# Editing a minibinder against a Shewanella protein tyrosine phosphatase

The binder covers a surface of this Shewanella protein tyrosine phosphatase built around its last helix, where exposed nonpolar side chains lie among charged ones, with a partly hydrophobic pocket and a strand nearby.

Target sequence: MKKRILFLCVGNSARSQLAEALLKHQAQDLFEVFSAGTEPEPIDERTLYVLQKNNLDTSELRSKSVNEFSGQSFDFVISLCEKSTQECQSFPLADKIIAWDYPDPRIESGTRGFEQTFRELNERIKMFVLVQSKDLND

Starting binder, 65 residues: QKFYLKNFKSEEEFEAFLKKLSKLLNKQDVFFAGDEETSVDSVERTFRKMDPEEQKELFDAYLSQ

Predicted complex (target, then binder):
Amino acid sequence: MKKRILFLCVGNSARSQLAEALLKHQAQDLFEVFSAGTEPEPIDERTLYVLQKNNLDTSELRSKSVNEFSGQSFDFVISLCEKSTQECQSFPLADKIIAWDYPDPRIESGTRGFEQTFRELNERIKMFVLVQSKDLND
Amino acid sequence: QKFYLKNFKSEEEFEAFLKKLSKLLNKQDVFFAGDEETSVDSVERTFRKMDPEEQKELFDAYLSQ
């Protein structure tokens, strides 16, 4: 069965949307991938820009509250900021909670921070996929 | 202060690990327009940001190749 992965940040407007799209692109055959926010905000235009620039589908993206996943279980909850990491330590239906603290790309004006975060998350997610795909030879 | 420093005999051994890891990541063939191949320097920066448990899991996955 596919492992269930939830990317979490505060707003679900930038980092967690980028991560969801990247993991789906890299390995949707291995995972069911979701994202949410603890205090959801509208998706940032620069999130859409970076995804569209890289030919990733944005037509079904929406900002979601973590409460929409109430009662669902996940193999991993991956928090992308320090505040959501602290709030998700007690996520009751997660087998494992991991912190990938990345700076909020919205702090800088323009798209540069979003493009950098996209590249860094893509590389980090490649490493995650490598780890999760090793099961056959343990 | 990190797993990688305690588990390598030399800087050369650590660099060899990073080079092989970079090659493995580039085999995934997940590149976007305007991106360069995953570099050894980029891989090192990402690896150094990982906590020790994540570093160990990645190192173990690399060894199982």

At the start, binder L25, V43, T46, M50 and L58 surround target M127, while binder F32 occupies the pocket near target F118. All structures and effects here are computed: each verdict comes from scoring a predicted interface, with no experiment behind it.

Each step edits the parent sequence, the best design so far. Edits carry forward only when the variant ranks better.

## Step 1: Q28H, E54L, E57R

Changing Q to H at position 28, E to L at 54 and E to R at 57 is expected to reduce affinity greatly. In the parent sequence, Q28 hydrogen-bonds to the target's K126 backbone, while E54 and E57 pair with target R124 and K96. Losing both acids plausibly hurts, but the variant cannot be placed reliably, so its contacts are unknown.

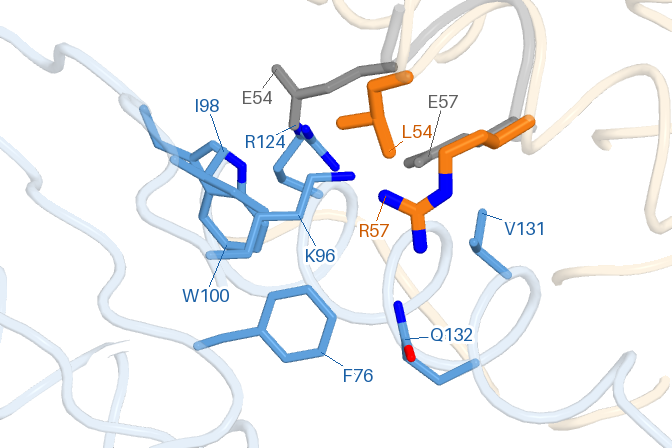
E54L and E57R overlaid on the earlier pose near target K96, W100 and R124, with old side chains gray, new ones orange and target residues blue. Only one of the repeated predictions is pictured each time, with dashes for its possible hydrogen bonds; a bond that most other predictions lack is treated as absent in the text.

## Step 2: L21G, F32Y, D35S

With L to G at position 21, F to Y at 32 and D to S at 35, the design ranks worse. Binder Y32 keeps target N54, F118 and N122 but loses L22, H25 and L56. Its hydroxyl may suit the pocket poorly, or glycine may loosen the binder's second helix.

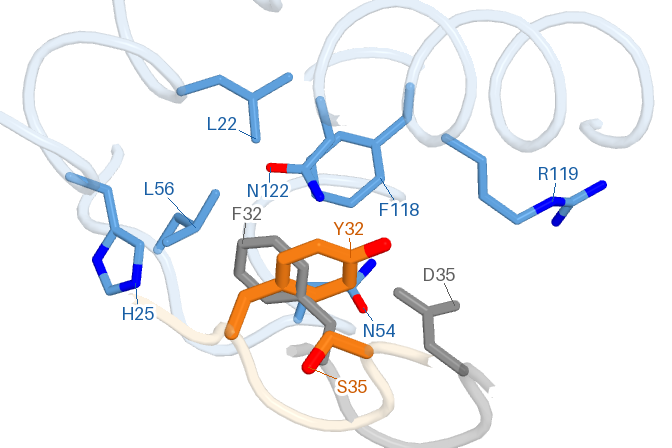
F32Y and D35S near target L22, F118 and R119.

## Step 3: T46M

T to M at position 46 is predicted to be neutral. Methionine trades a hydrogen bond to target E123 for packing and still touches R124 and M127. The binder shifts, bringing its K20 to target L136, so gains may offset losses.

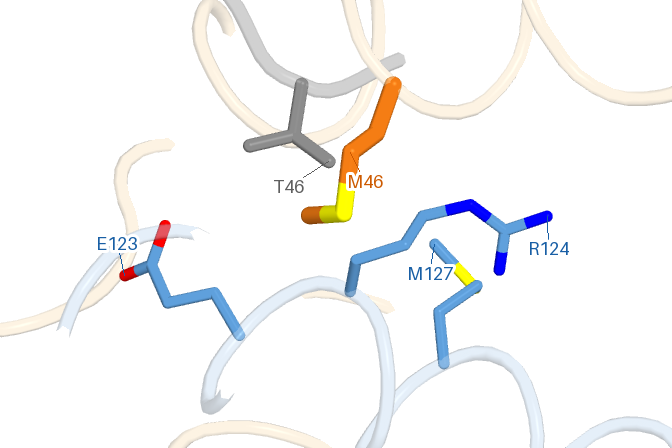
T46M beside target E123, R124 and M127.

## Step 4: Q65Y

After Q to Y at position 65, predicted binding is essentially unchanged. Glutamine only grazes target L130, whereas tyrosine rests against it and bonds to its backbone. Binder A61 loses that same residue, perhaps cancelling the gain.

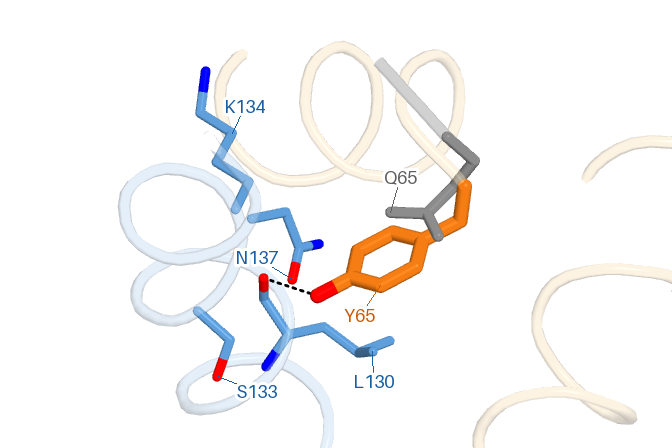
Q65Y near target L130 and K134.

## Step 5: F32L, E54Y, L58M

Combining F to L at position 32, E to Y at 54 and L to M at 58 is predicted to be strongly deleterious. In a shifted pose, binder L32 retains only target F118, and Y54 gives up target W100 and R124. Binder M58 keeps leucine's partners, making the other two edits likelier causes.

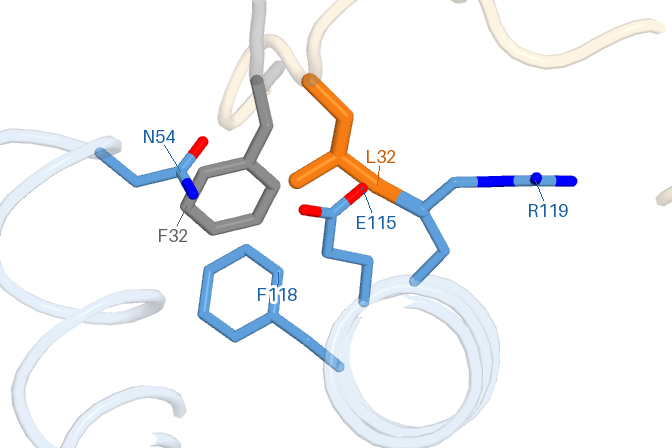
F32L near target N54 and F118, with the old binder overlaid on the new pose.

## Step 6: L21I, D35E, E53A

L to I at position 21, D to E at 35 and E to A at 53 leave the ranking about level. The longer E35 reaches target N122 and K126, while A53 gives up a salt bridge to target K96. One charge pair may replace another.

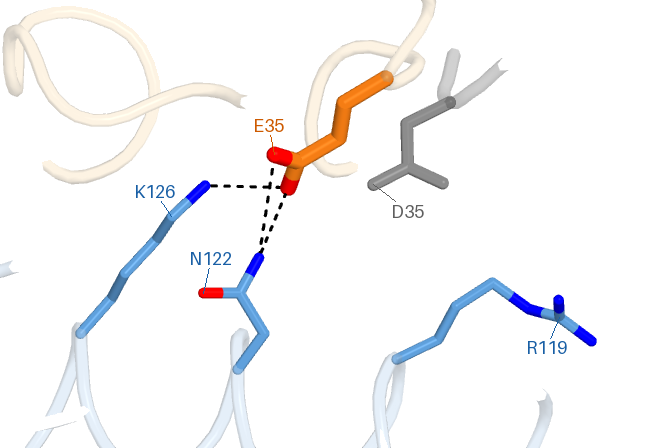
D35E with target R119, N122 and K126.

## Step 7: V30M, E54L, S64A

A variant with V to M at position 30, E to L at 54 and S to A at 64 is inferior by the score. The pose moves, and binder M30 touches target H25 but lacks valine's backbone bond to target K126. Binder L54 finds target F128 and V131, apparently a poor substitute for glutamate's polar bonds.

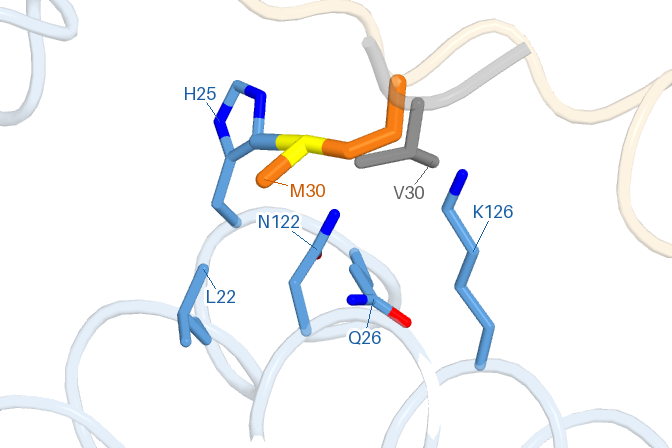
V30M near target H25, Q26 and K126.

## Step 8: L24R, Q28M, A61V

Together, L to R at position 24, Q to M at 28 and A to V at 61 are expected to enhance affinity. Binder M28 loses a hydrogen bond but spreads across target K126, V129 and L130. R24 reaches target L136, where leucine had no stable partner, and V61 moves there from target L130, V131 and K134. Wider nonpolar coverage may explain the gain, though no edit is isolated. All three enter the parent sequence.

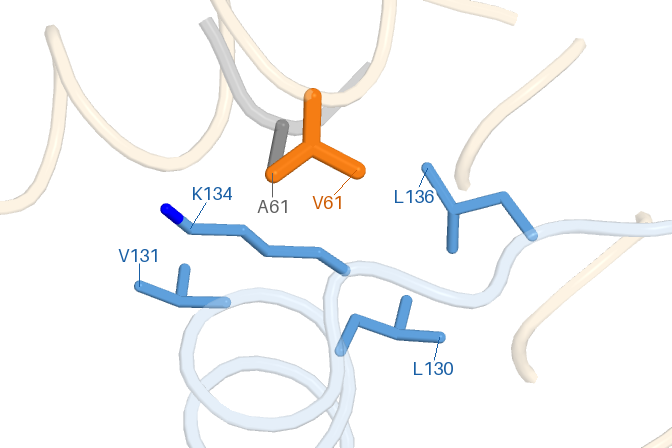
A61V with target L130, V131, K134 and L136.

## Step 9: L58I

L to I at position 58 ranks worse. Both isomers touch target M127 and V131, so the contacts do not explain it. Isoleucine branches closer to the backbone, which may fit this helix less well.

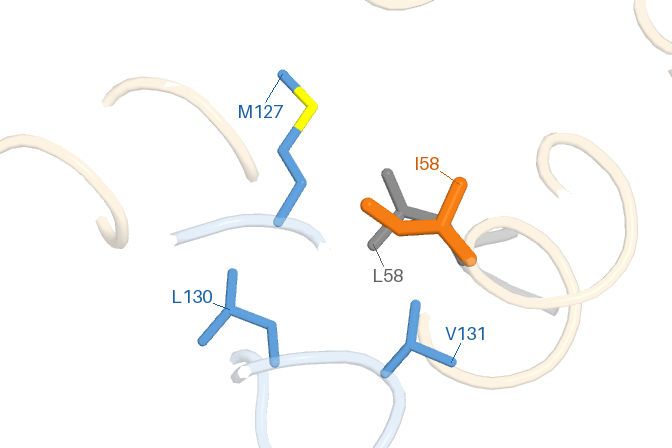
L58I beside target M127 and V131.

## Step 10: F47M

Predicted binding is reduced by F to M at position 47. Either residue only brushes target M127, but binder L58 now loses its contact there. The ring may brace neighbouring side chains from within the binder.

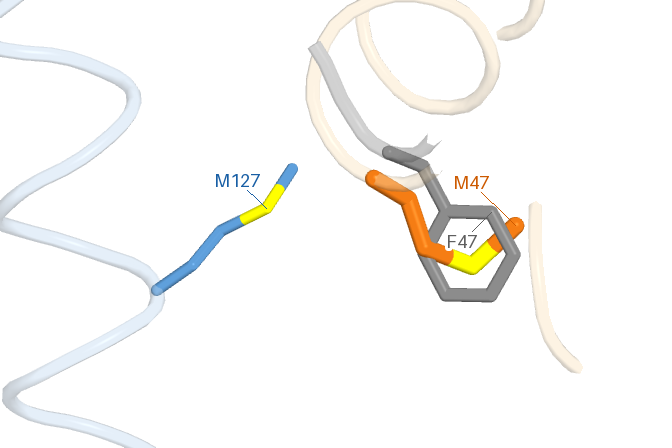
F47M near target M127.

## Step 11: L25W, D29K, M50Q

L to W at position 25, D to K at 29 and M to Q at 50 rank far worse. In the current parent sequence, D29 bonds to target N122 and pairs with K126. Lysine does neither and may be repelled. Binder W25 loses a backbone bond to target K126, Q50 scarcely reaches target R124, and binder S42 and T46 lose their bonds to target E123.

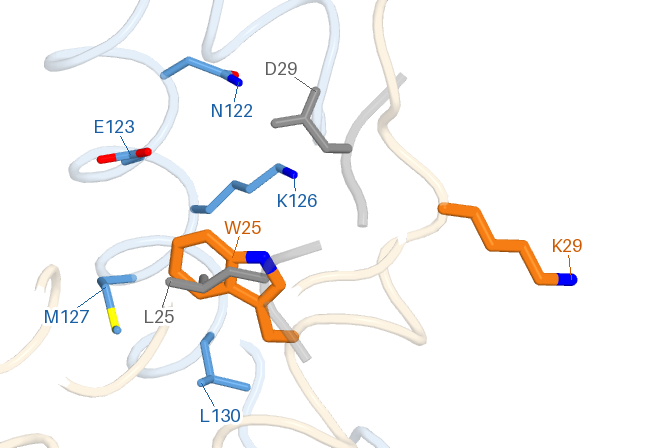
L25W and D29K near target N122, K126 and M127.

## Step 12: L21I, R24L, E54M

Editing L to I at position 21, R to L at 24 and E to M at 54 is expected to reduce affinity. Binder residue 24 swaps target L136 for L130. M54 leaves target I98, W100 and R124 for F128 and V131, echoing step 7 and again suggesting that this site prefers an acid.

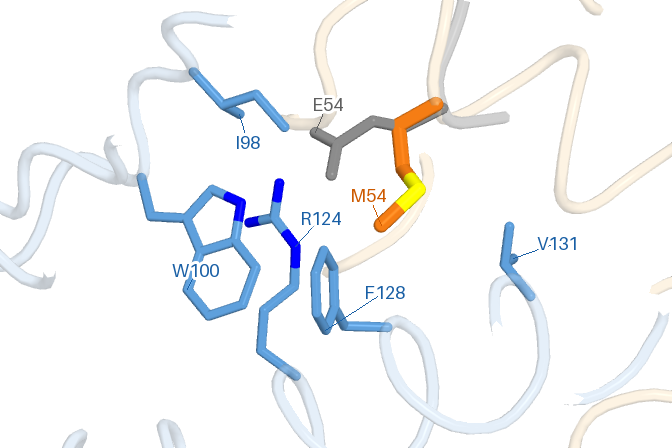
E54M among target W100, R124, F128 and V131.

## Step 13: R24Y

R to Y at position 24 is predicted to be deleterious. Tyrosine still meets target L136, but binder M28 loses target L130 and binder V30 loses target H25. Arginine's flexibility or charge may better suit the target's acidic tail.

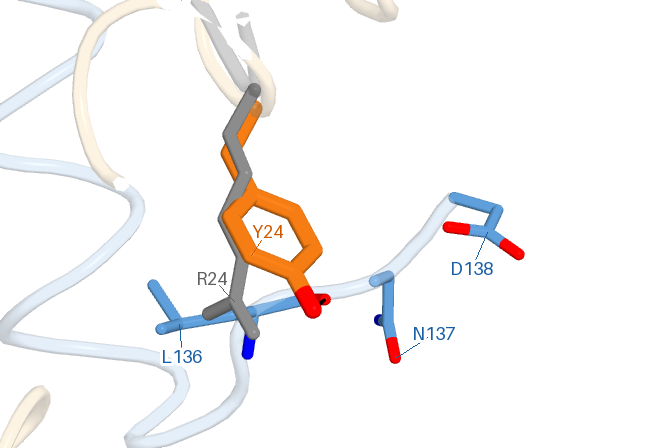
R24Y beside target L136, N137 and D138.

## Step 14: L25Q, F31T, M50W

Predicted binding falls sharply with L to Q at position 25, F to T at 31 and M to W at 50. In this parent sequence, F31 fills the pocket first held by F32, and the small threonine abandons it. Binder Q25 also loses target M127, although W50 gains it. Either nonpolar loss could contribute.

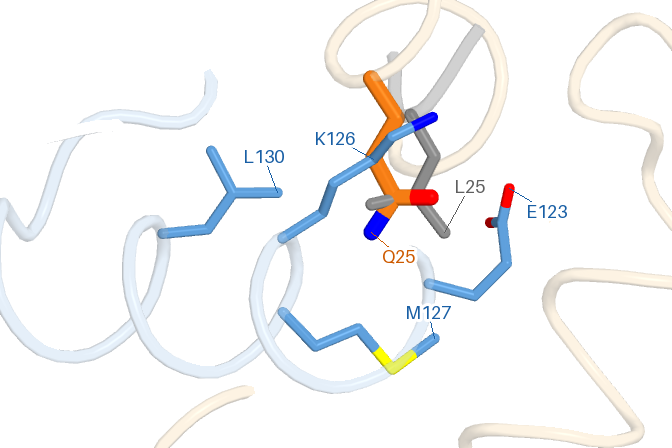
L25Q near target K126 and M127.

## Step 15: R24K, T46W, E57D

R to K at position 24, T to W at 46 and E to D at 57 give a far inferior design by the score. Binder K24 adds target L130 and N137, while D57 keeps its salt bridge but loses target V131. W46 drops target E123 and R124. Since methionine was tolerated here earlier without the hydrogen bond, tryptophan's bulk is a more plausible problem than that bond alone.

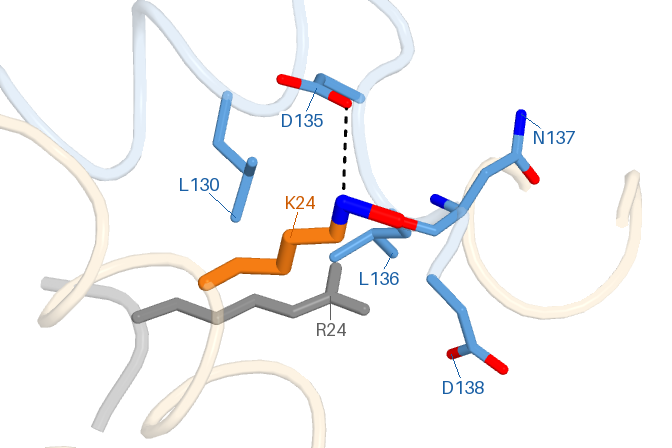
R24K near target L130, L136 and N137.

## Step 16: V30Q

V to Q at position 30 is predicted to be beneficial. Valine touches target H25, whereas glutamine has no lasting partner. Elsewhere, binder L21 settles against target M127 and binder D29 against target K126. The effect seems indirect, perhaps because a polar residue lets the loop adjust. Q30 joins the parent sequence.

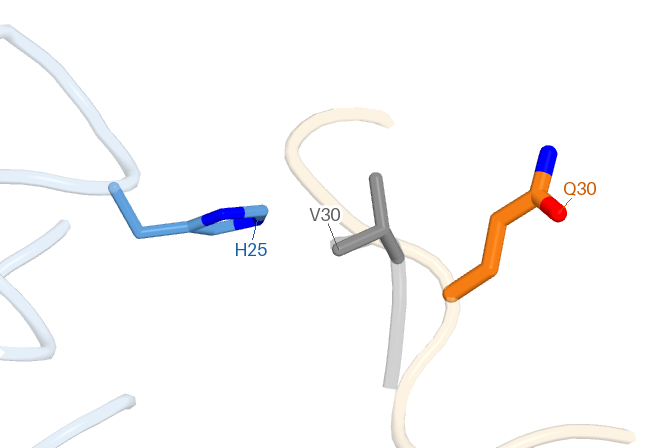
V30Q near target H25.

## Step 17: S42R

With S to R at position 42, predicted binding is reduced. Serine hydrogen-bonds to target E123, while arginine puts a positive charge near target R119, probably causing repulsion. Binder L21 and V43 also lose target M127.

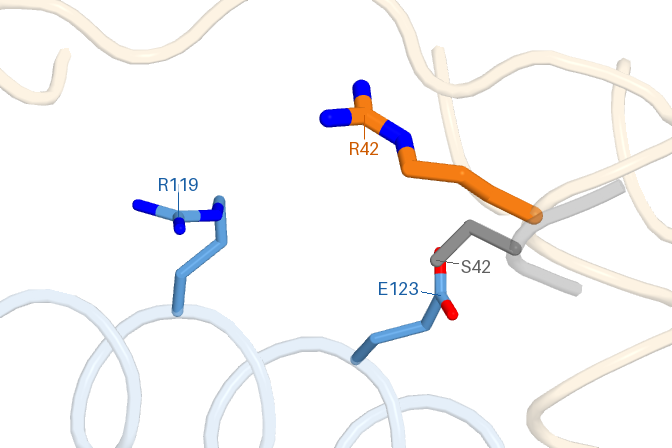
S42R with target R119 and E123.

## Step 18: F32L

F to L at position 32, this time alone, ranks worse. Phenylalanine lies against target F118 and R119, whereas leucine touches target N54 and F118. A flat ring may cover this pocket rim better.

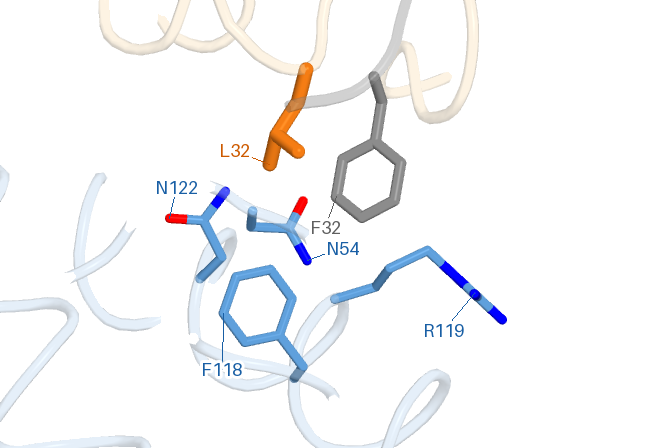
F32L near target N54, F118 and R119.

## The resulting design

The best design comes from step 16. It carries L24R, Q28M, V30Q and A61V, ranks better than the start and has a confidently predicted interface.

Final sequence: QKFYLKNFKSEEEFEAFLKKLSKRLNKMDQFFAGDEETSVDSVERTFRKMDPEEQKELFDVYLSQ

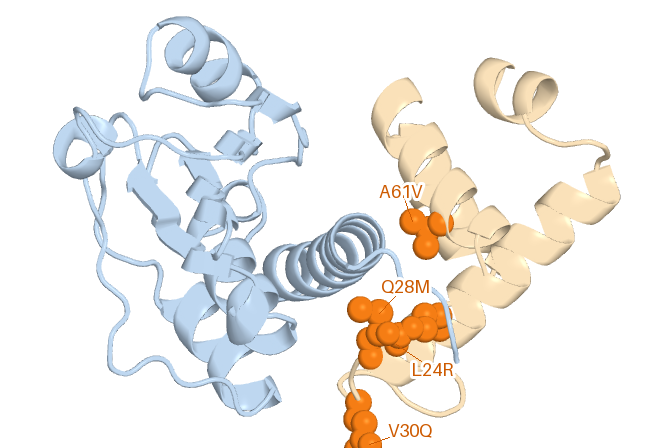
The final complex, with the target pale blue, the binder pale orange and side chains that differ from the start as orange spheres.

## What this target wants from a binder

The predictions favor nonpolar cover along the target's last helix and tail. Binder L21, L25, V43 and L58 gather on target M127, binder M28 lies on target V129 and L130, and binder R24 and V61 meet target L136. In the binder's loop, they favor phenylalanines at 31 and 32, in and beside the pocket at target F118, and polar glutamine over valine at 30.

Around this core, the favored side chains complement the target's charges: acids at binder 29 and 54 face target K126 and R124, and small hydroxyl residues at 42 and 46 face target E123.

Single edits argue against tyrosine at binder position 24, leucine at 32, arginine at 42, methionine at 47 and isoleucine at 58. Combined edits suggest, less firmly, keeping the acids at 29 and 54 and avoiding tryptophan around target M127. A new contact alone does not reliably improve predicted binding, so judge each edit by what the whole interface gains and loses.